How do you grip a mostly helical surface where aromatic and aliphatic side chains sit among polar and charged ones? That is the problem at this site on a bacterial DinB-like domain-containing protein: a binder has to cover the greasy parts without stranding the polar groups beside them. All structures and binding effects here are model predictions, so experiments might show otherwise.

Target sequence: MRPARNDYADYYQQYIDLVEGEDILNILSSLNKEISDVSNSFPQSKGNYSYAPGKWSVKEVIGHMMDTDRIFAYRALAIARGEKQPLPSFNQDDYVKNGKFNLRELSDLTYEYRLLRESNILLFKGFDQSVYSNRGIAAEREVTVLALMWMIAGHQKHHLNILREKYLQ

Starting nanobody (VHH): DVQLVESGGGLVQAGGSLRLSCAASGFTFDDYDMYWGRQAPGKGREWVSGILEGTGYTAYASSVKGRFTISRDNAKNTLYLQMNNLKPEDTALYYCARLDSFDTGKEYWGQGTQVTVSS

Predicted starting complex, target first:
């Protein structure tokens, strides 16, 4: 089941459109395999590689995806549990800078991401379907529980496409 | 400072075409998602079309899909909107926008360029 157009801010449409299908839990599981496949395409020596000055390294892209997964999964949890308070945005550049992902092994980051995704799939599997339409406010925008799951998928698909198209060339 | 300057608007007959440009400066253009929005008189702002950083994947509002084409030239720091088969309901102030990041509501807007479609 895909989110309705009013379940998220309009500009997220271009991310959600990257993701085909209807079964979000299967989609998230398939994307976990896809991150492993893309990460395994990089030798360990390319973990700190950036394709241009000022761009994140391979490790930093992966770290950013994990940070976003964690934050968006927390939002889904909170809104599914009835949270009414606005949830804050995060500054992705500050998080990557302070995350120090270049000091870690690429395989270590990939393993952490796989475990994080498995944990989030179990969390989402535990939601009763009646809470998918719960609305909350995150980053100053209205969003549903269902839309947050799809935004995780779309965000990951976007960055996997970047890794393939810009970093593996 | 971030600057976005739109051009290419004007008066056009229904069924006609226009090409809008947005010259960007003050930031690294290819690092950011960009989009076009519009605002008709007395109405709220409407997202029209967007283009992702990096990959260049595009998306369109249903009201313009098949008629409008967004593109970017990262070497010229310029965003474009080709508008074909224009209709009177496309009459609006068109503006380009830079989305600050995936998770922020902060947007930088241009001043806009007026498009007027007569029947």

Numbering is sequential along each chain, with no antibody scheme. At the start, the binder's CDR3 places Phe102 against target Tyr12, Tyr15, Thr68, Phe72, Met151 and His155, while binder Asp103 pairs with target Arg75. Each mutant is built on the current lead, initially this design, and compared with it.

Take p.Leu52Trp, in CDR2, where the leucine rests against target Gln14, Tyr15, Leu18 and His158. If it is introduced, the predicted verdict for binding is severe impairment. Trp52 hydrogen-bonds to Gln14 and His158 but leaves Tyr15, and binder Glu53 loses His158. The indole probably fits this patch poorly despite its new bonds.

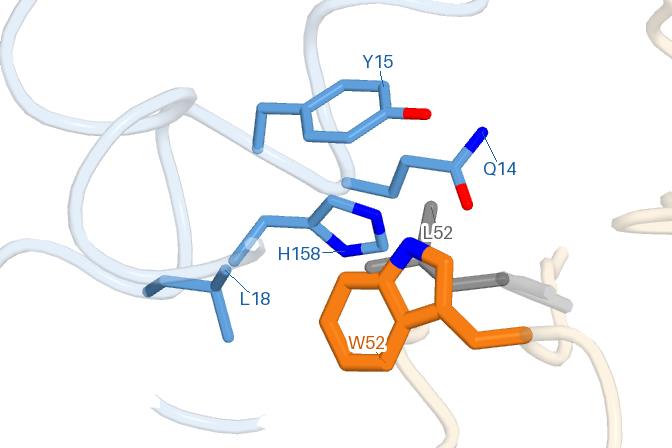
The p.Leu52Trp site, with the old side chain gray, the new one orange, and target Gln14, Tyr15, Leu18 and His158 blue. Throughout, dashed lines are the polar contacts of just the one model drawn; the text goes by what most predictions agree on, which may be fewer bonds.

In CDR3, p.Leu99Phe replaces a leucine touching target Tyr11. The prediction is that it may render the binder less potent than the current lead. Phe99 keeps Tyr11 and adds target Tyr15, so the contacts alone don't explain the loss.

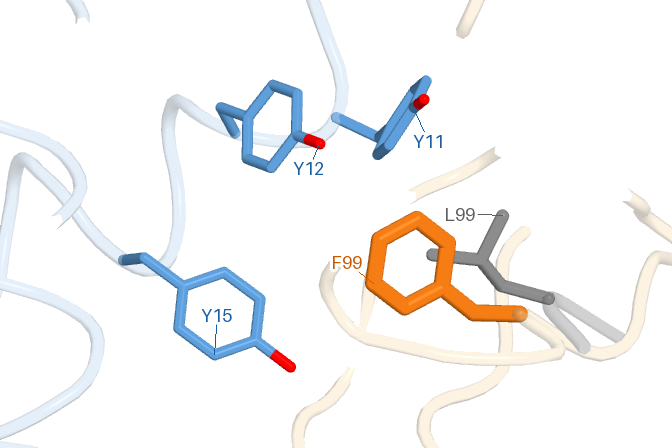
The p.Leu99Phe site with target Tyr11, Tyr12 and Tyr15.

The mutation p.Gly50Leu adds a side chain to a CDR2 glycine that only grazes target Gln14. The model reports greatly impaired binding. It cannot place this mutant on the target reliably, so there are no new contacts to read. Lack of room is a plausible cause.

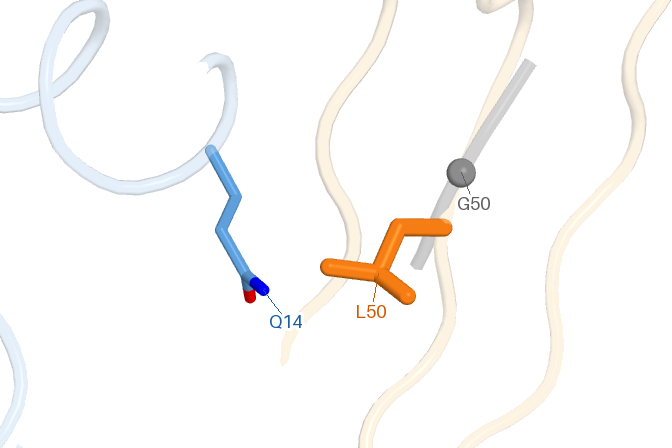
The p.Gly50Leu site with target Gln14.

In CDR1, p.Asp33Phe removes an aspartate that hydrogen-bonds to target Tyr15. Once it is introduced, predicted binding is neither appreciably tighter nor weaker, and the current lead stays. The ring lies against target Tyr11, Gln14 and Tyr15, perhaps repaying the lost bond with packing.

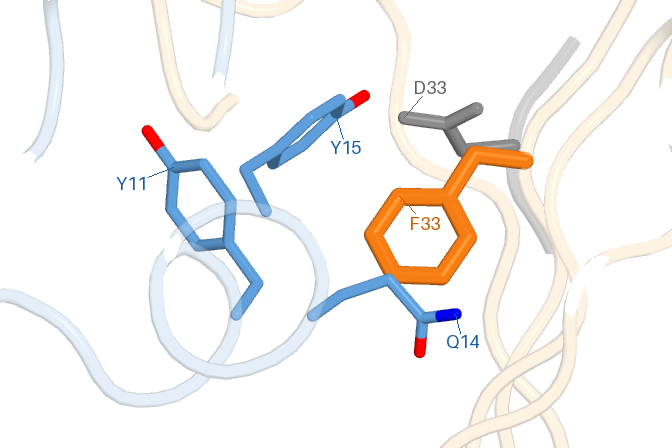
The p.Asp33Phe site with target Tyr11, Gln14 and Tyr15.

With p.Thr55Val, a hydroxyl becomes a methyl on a CDR2 residue touching target Asn161 and Ile162. The modelled interaction is essentially undisturbed, and the mutation is not kept. Val55 touches target Glu165 instead, apparently an even trade.

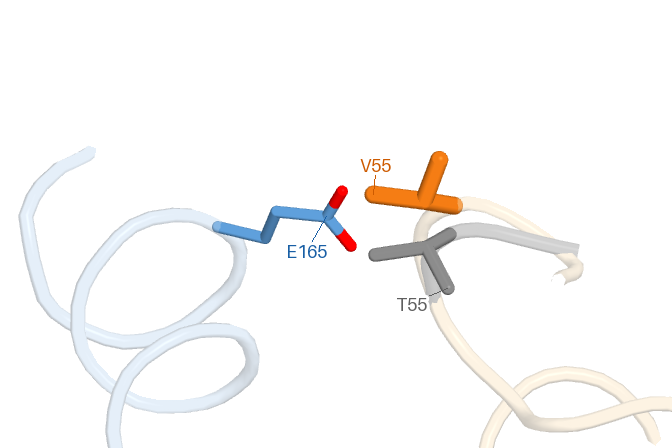
The p.Thr55Val site with target Glu165, the old binder overlaid on the new pose.

The p.Leu52Tyr mutant puts a phenol where leucine meets target Gln14, Tyr15, Leu18 and His158. The computed verdict is a large impairment of binding. Tyr52 hydrogen-bonds to Gln14 but gives up Tyr15 and Leu18. The binder also shifts, breaking its Asp31 salt bridge to target Lys55 and its Asp33 bond to Tyr15. Like tryptophan, tyrosine may be too long to sit here.

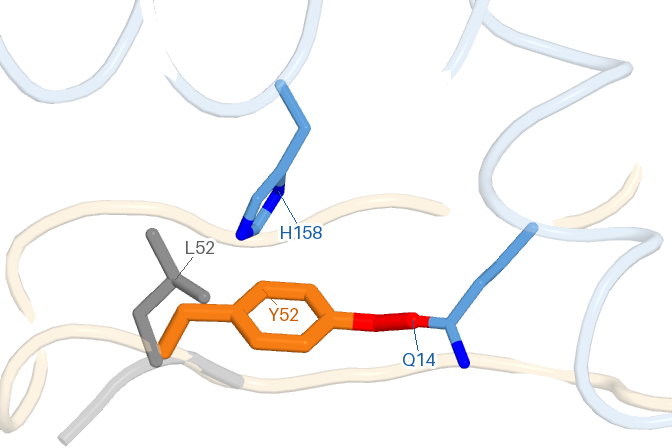
The p.Leu52Tyr site with target Gln14 and His158, the old binder overlaid on the new pose.

Next door, p.Glu53Tyr replaces a glutamate that leans on and hydrogen-bonds to target His158. This is expected to leave the binder about as potent as the current lead, which stands. Tyr53 contacts His158 and target Ile162 without the hydrogen bond, suggesting that this bond is replaceable.

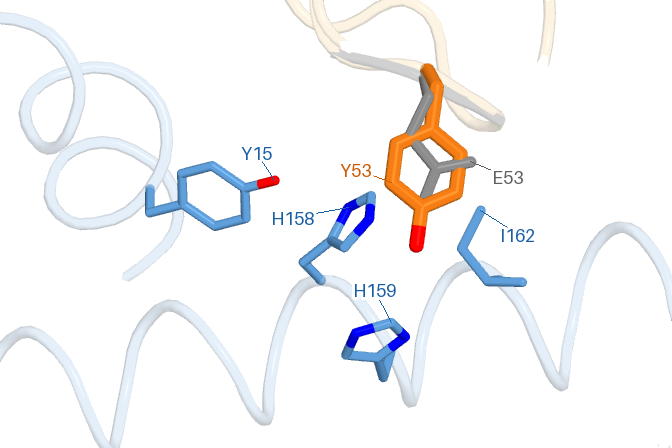
The p.Glu53Tyr site with target Tyr15, His158, His159 and Ile162.

The mutation p.Asp33Leu swaps the aspartate bonded to target Tyr15 for a nonpolar residue of similar size. Model output shows practically unaltered binding, so the aspartate stays. Leu33 nestles against target Gln14 and Tyr15. As with phenylalanine, nonpolar contact seems to stand in for the hydrogen bond.

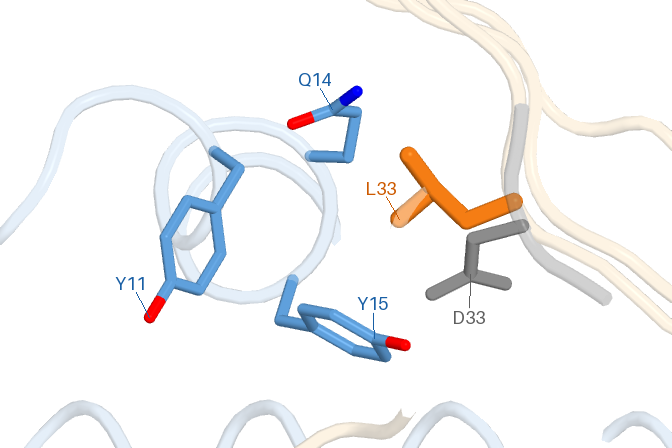
The p.Asp33Leu site with target Tyr11, Gln14 and Tyr15.

At the end of CDR2, p.Ala59Lys puts a long, charged side chain where a methyl touches target Gln14. Once it is in, the nanobody becomes a much weaker binder in the model. Lys59 reaches target Asp17 without forming a salt bridge, and the hydrogen bonds from binder Ile51 and Glu53 to target Gln14 and His158 disappear. The lysine probably disturbs a close approach that alanine allows.

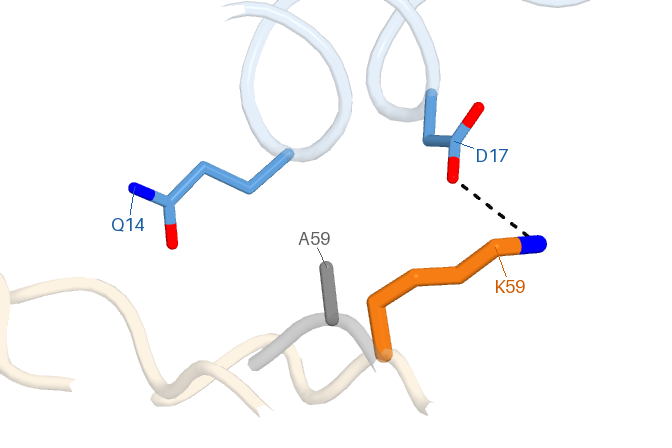
The p.Ala59Lys site with target Gln14 and Asp17.

With p.Leu52Gln, a flexible amide replaces the leucine lying on target Gln14, Tyr15, Leu18 and His158. Due to this mutation, the predicted interaction is undermined. Gln52 keeps Tyr15 and hydrogen-bonds to His158, but lets go of Gln14 and Leu18. Incomplete coverage of that helix may be the flaw it shares with the large aromatics.

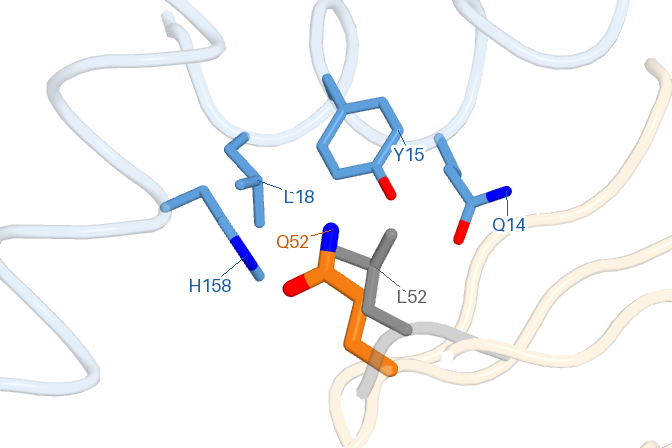
The p.Leu52Gln site with target Gln14, Tyr15, Leu18 and His158.

Also in CDR2, p.Tyr57Arg replaces a tyrosine resting on target Leu18. If it is introduced, the predicted verdict for binding is improvement, and this mutant becomes the current lead. Arg57 retains Leu18, touches target Asn161 and forms a salt bridge with target Glu165. Its aliphatic stem likely does the ring's job while its charged tip finds a new partner.

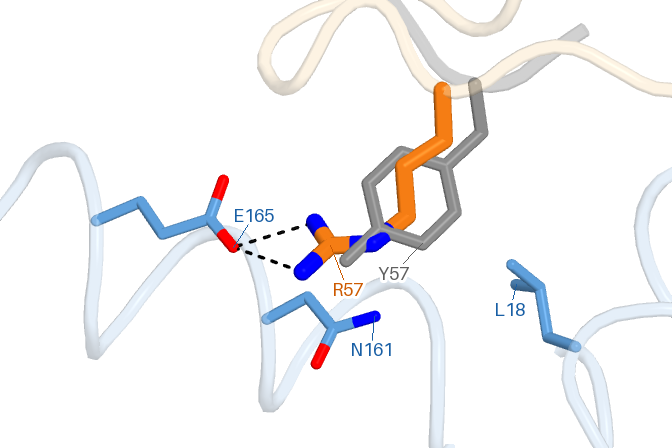
The p.Tyr57Arg site with target Leu18, Asn161 and Glu165.

On that background, p.Gly50Ser adds a small polar side chain where glycine just brushes target Gln14. By the model, this may render the binder far less potent than the current lead. Ser50 hydrogen-bonds to Gln14, but binder Leu52 and the Ile51 backbone lose their hold on that residue, and binder Asp33 no longer packs against target Tyr15. Even serine seems to crowd this spot.

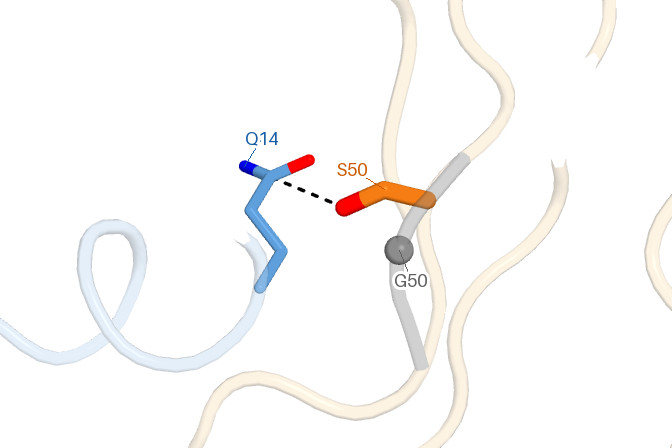
The p.Gly50Ser site with target Gln14.

The p.Gly50Asn mutant places an amide at the same glycine, beside target Gln14. The model returns sharply impaired binding. As with leucine, no trustworthy bound arrangement emerges. Polar and nonpolar replacements both fare badly, which suggests a need for glycine's small size or backbone freedom.

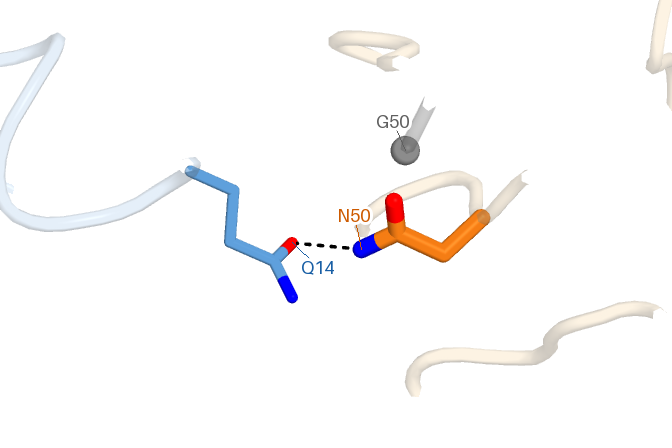
The p.Gly50Asn site with target Gln14.

With p.Leu52His, an imidazole takes the leucine's place against target Gln14, Tyr15, Leu18 and His158. Once it is introduced, the nanobody is predicted to be a tighter binder, and His52 joins Arg57 in the current lead. The histidine releases His158 but keeps Gln14, Tyr15 and Leu18, and hydrogen-bonds to the Gln14 backbone. Binder framework residue Trp47 also gains a bond to Gln14.

Unlike tryptophan, tyrosine and glutamine, this compact ring adds a polar bond while still covering all three residues on that helix, which is the likely difference. The hydrogen bonds from binder Ile51 and Glu53 vanish here too, so their loss alone is a poor explanation for earlier setbacks.

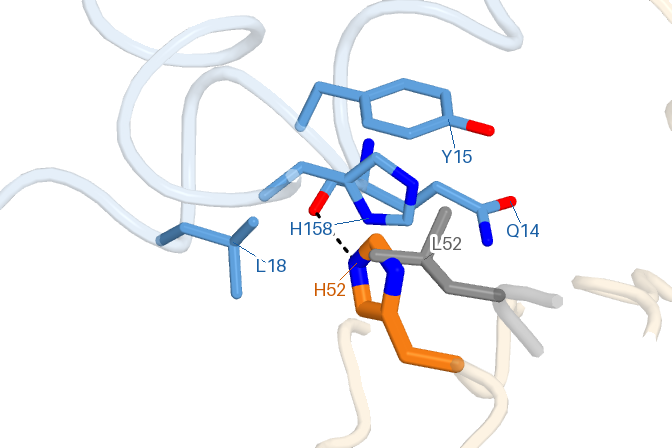
The p.Leu52His site with target Gln14, Tyr15, Leu18 and His158.

The mutation p.Gly54Tyr puts a ring on a CDR2 glycine that skims target Glu165 and Lys166. As a result, the modelled interaction is badly undermined. Tyr54 finds target Ile162, but binder Tyr35 loses target Tyr11, and binder Trp47 loses contacts with target Asp10 and Gln14. Bulk here may lever the framework away from the other side of the site.

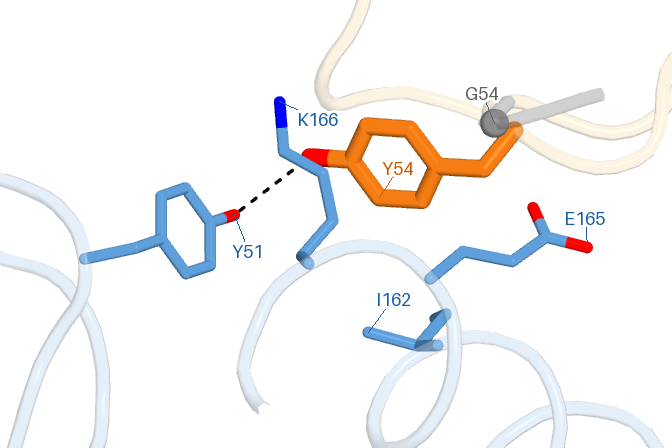
The p.Gly54Tyr site with target Tyr51, Ile162, Glu165 and Lys166.

In CDR3, p.Gly105Ile replaces a glycine whose backbone, in the current lead, hydrogen-bonds to target Tyr11. Model output indicates impaired binding. Ile105 touches target Ala139 and Glu140 instead, and farther off binder Glu53 loses its salt bridge to target Lys166. A beta-branched residue may resist the loop shape that glycine permits.

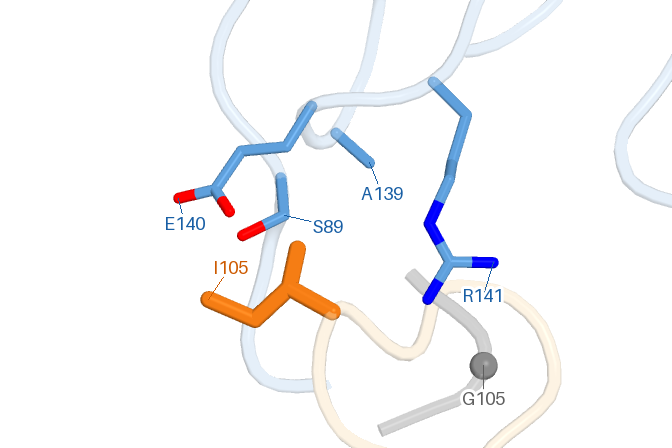
The p.Gly105Ile site with target Ser89, Ala139, Glu140 and Arg141, the old binder overlaid on the new pose.

Back in CDR2, p.Thr55Ser trims a methyl from a threonine that now touches target Glu165 and bonds to it through both backbone and side chain. Due to this mutation, the predicted interaction is reinforced, and the current lead takes it up. Ser55 keeps the hydrogen bonds while shedding the packing, and binder Asp31 gains a bond to target Tyr51. Losing the methyl may let the loops settle, which valine, tried on an earlier background, would not offer. The local contacts don't establish that, though.

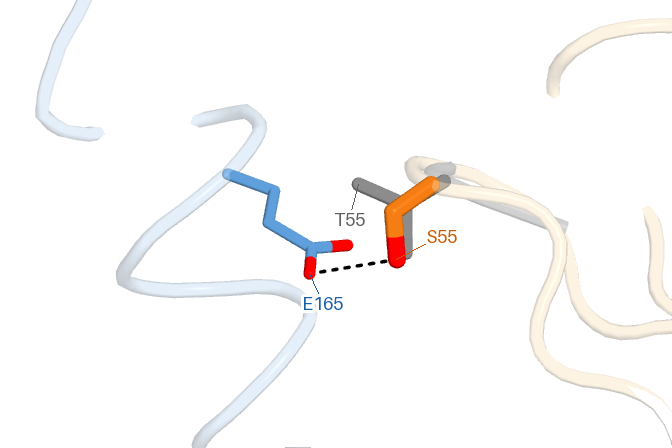
The p.Thr55Ser site with target Glu165.

The best design overall is p.Leu52His/p.Thr55Ser/p.Tyr57Arg, with a confidently modelled interface and far better predicted binding than the start.

Final sequence: DVQLVESGGGLVQAGGSLRLSCAASGFTFDDYDMYWGRQAPGKGREWVSGIHEGSGRTAYASSVKGRFTISRDNAKNTLYLQMNNLKPEDTALYYCARLDSFDTGKEYWGQGTQVTVSS

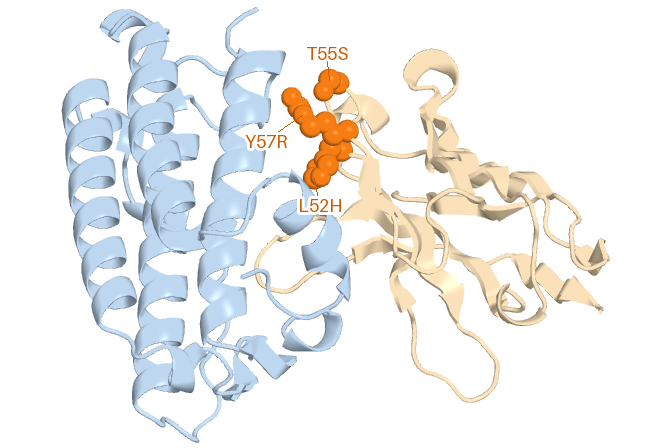
The whole final complex, with the target pale blue, the binder pale orange, and binder His52, Ser55 and Arg57 as orange spheres.

For this target, the predictions favor a CDR2 that spans two helical patches. Binder position 52 wants a compact side chain covering target Gln14, Tyr15 and Leu18 together, ideally with histidine's added hydrogen bond. Target Glu165 is best served by arginine at binder position 57 and a small hydroxyl residue at 55. Around these, the binder's aromatic Phe102 and Trp47 supply packing, while its acidic Asp103 pairs with target Arg75 and its Asp31 with target Lys55 and Lys166. Those four binder residues are never mutated, so their importance is inferred from contacts alone.

Binder positions 33 and 53 accept the replacements tried without a predicted gain. The predictions favor keeping glycine at 50, 54 and 105 and alanine at 59, and avoiding phenylalanine at 99 and large aromatics or glutamine at 52. Above all, they argue against buying a new hydrogen bond at the cost of the close fit around target Gln14.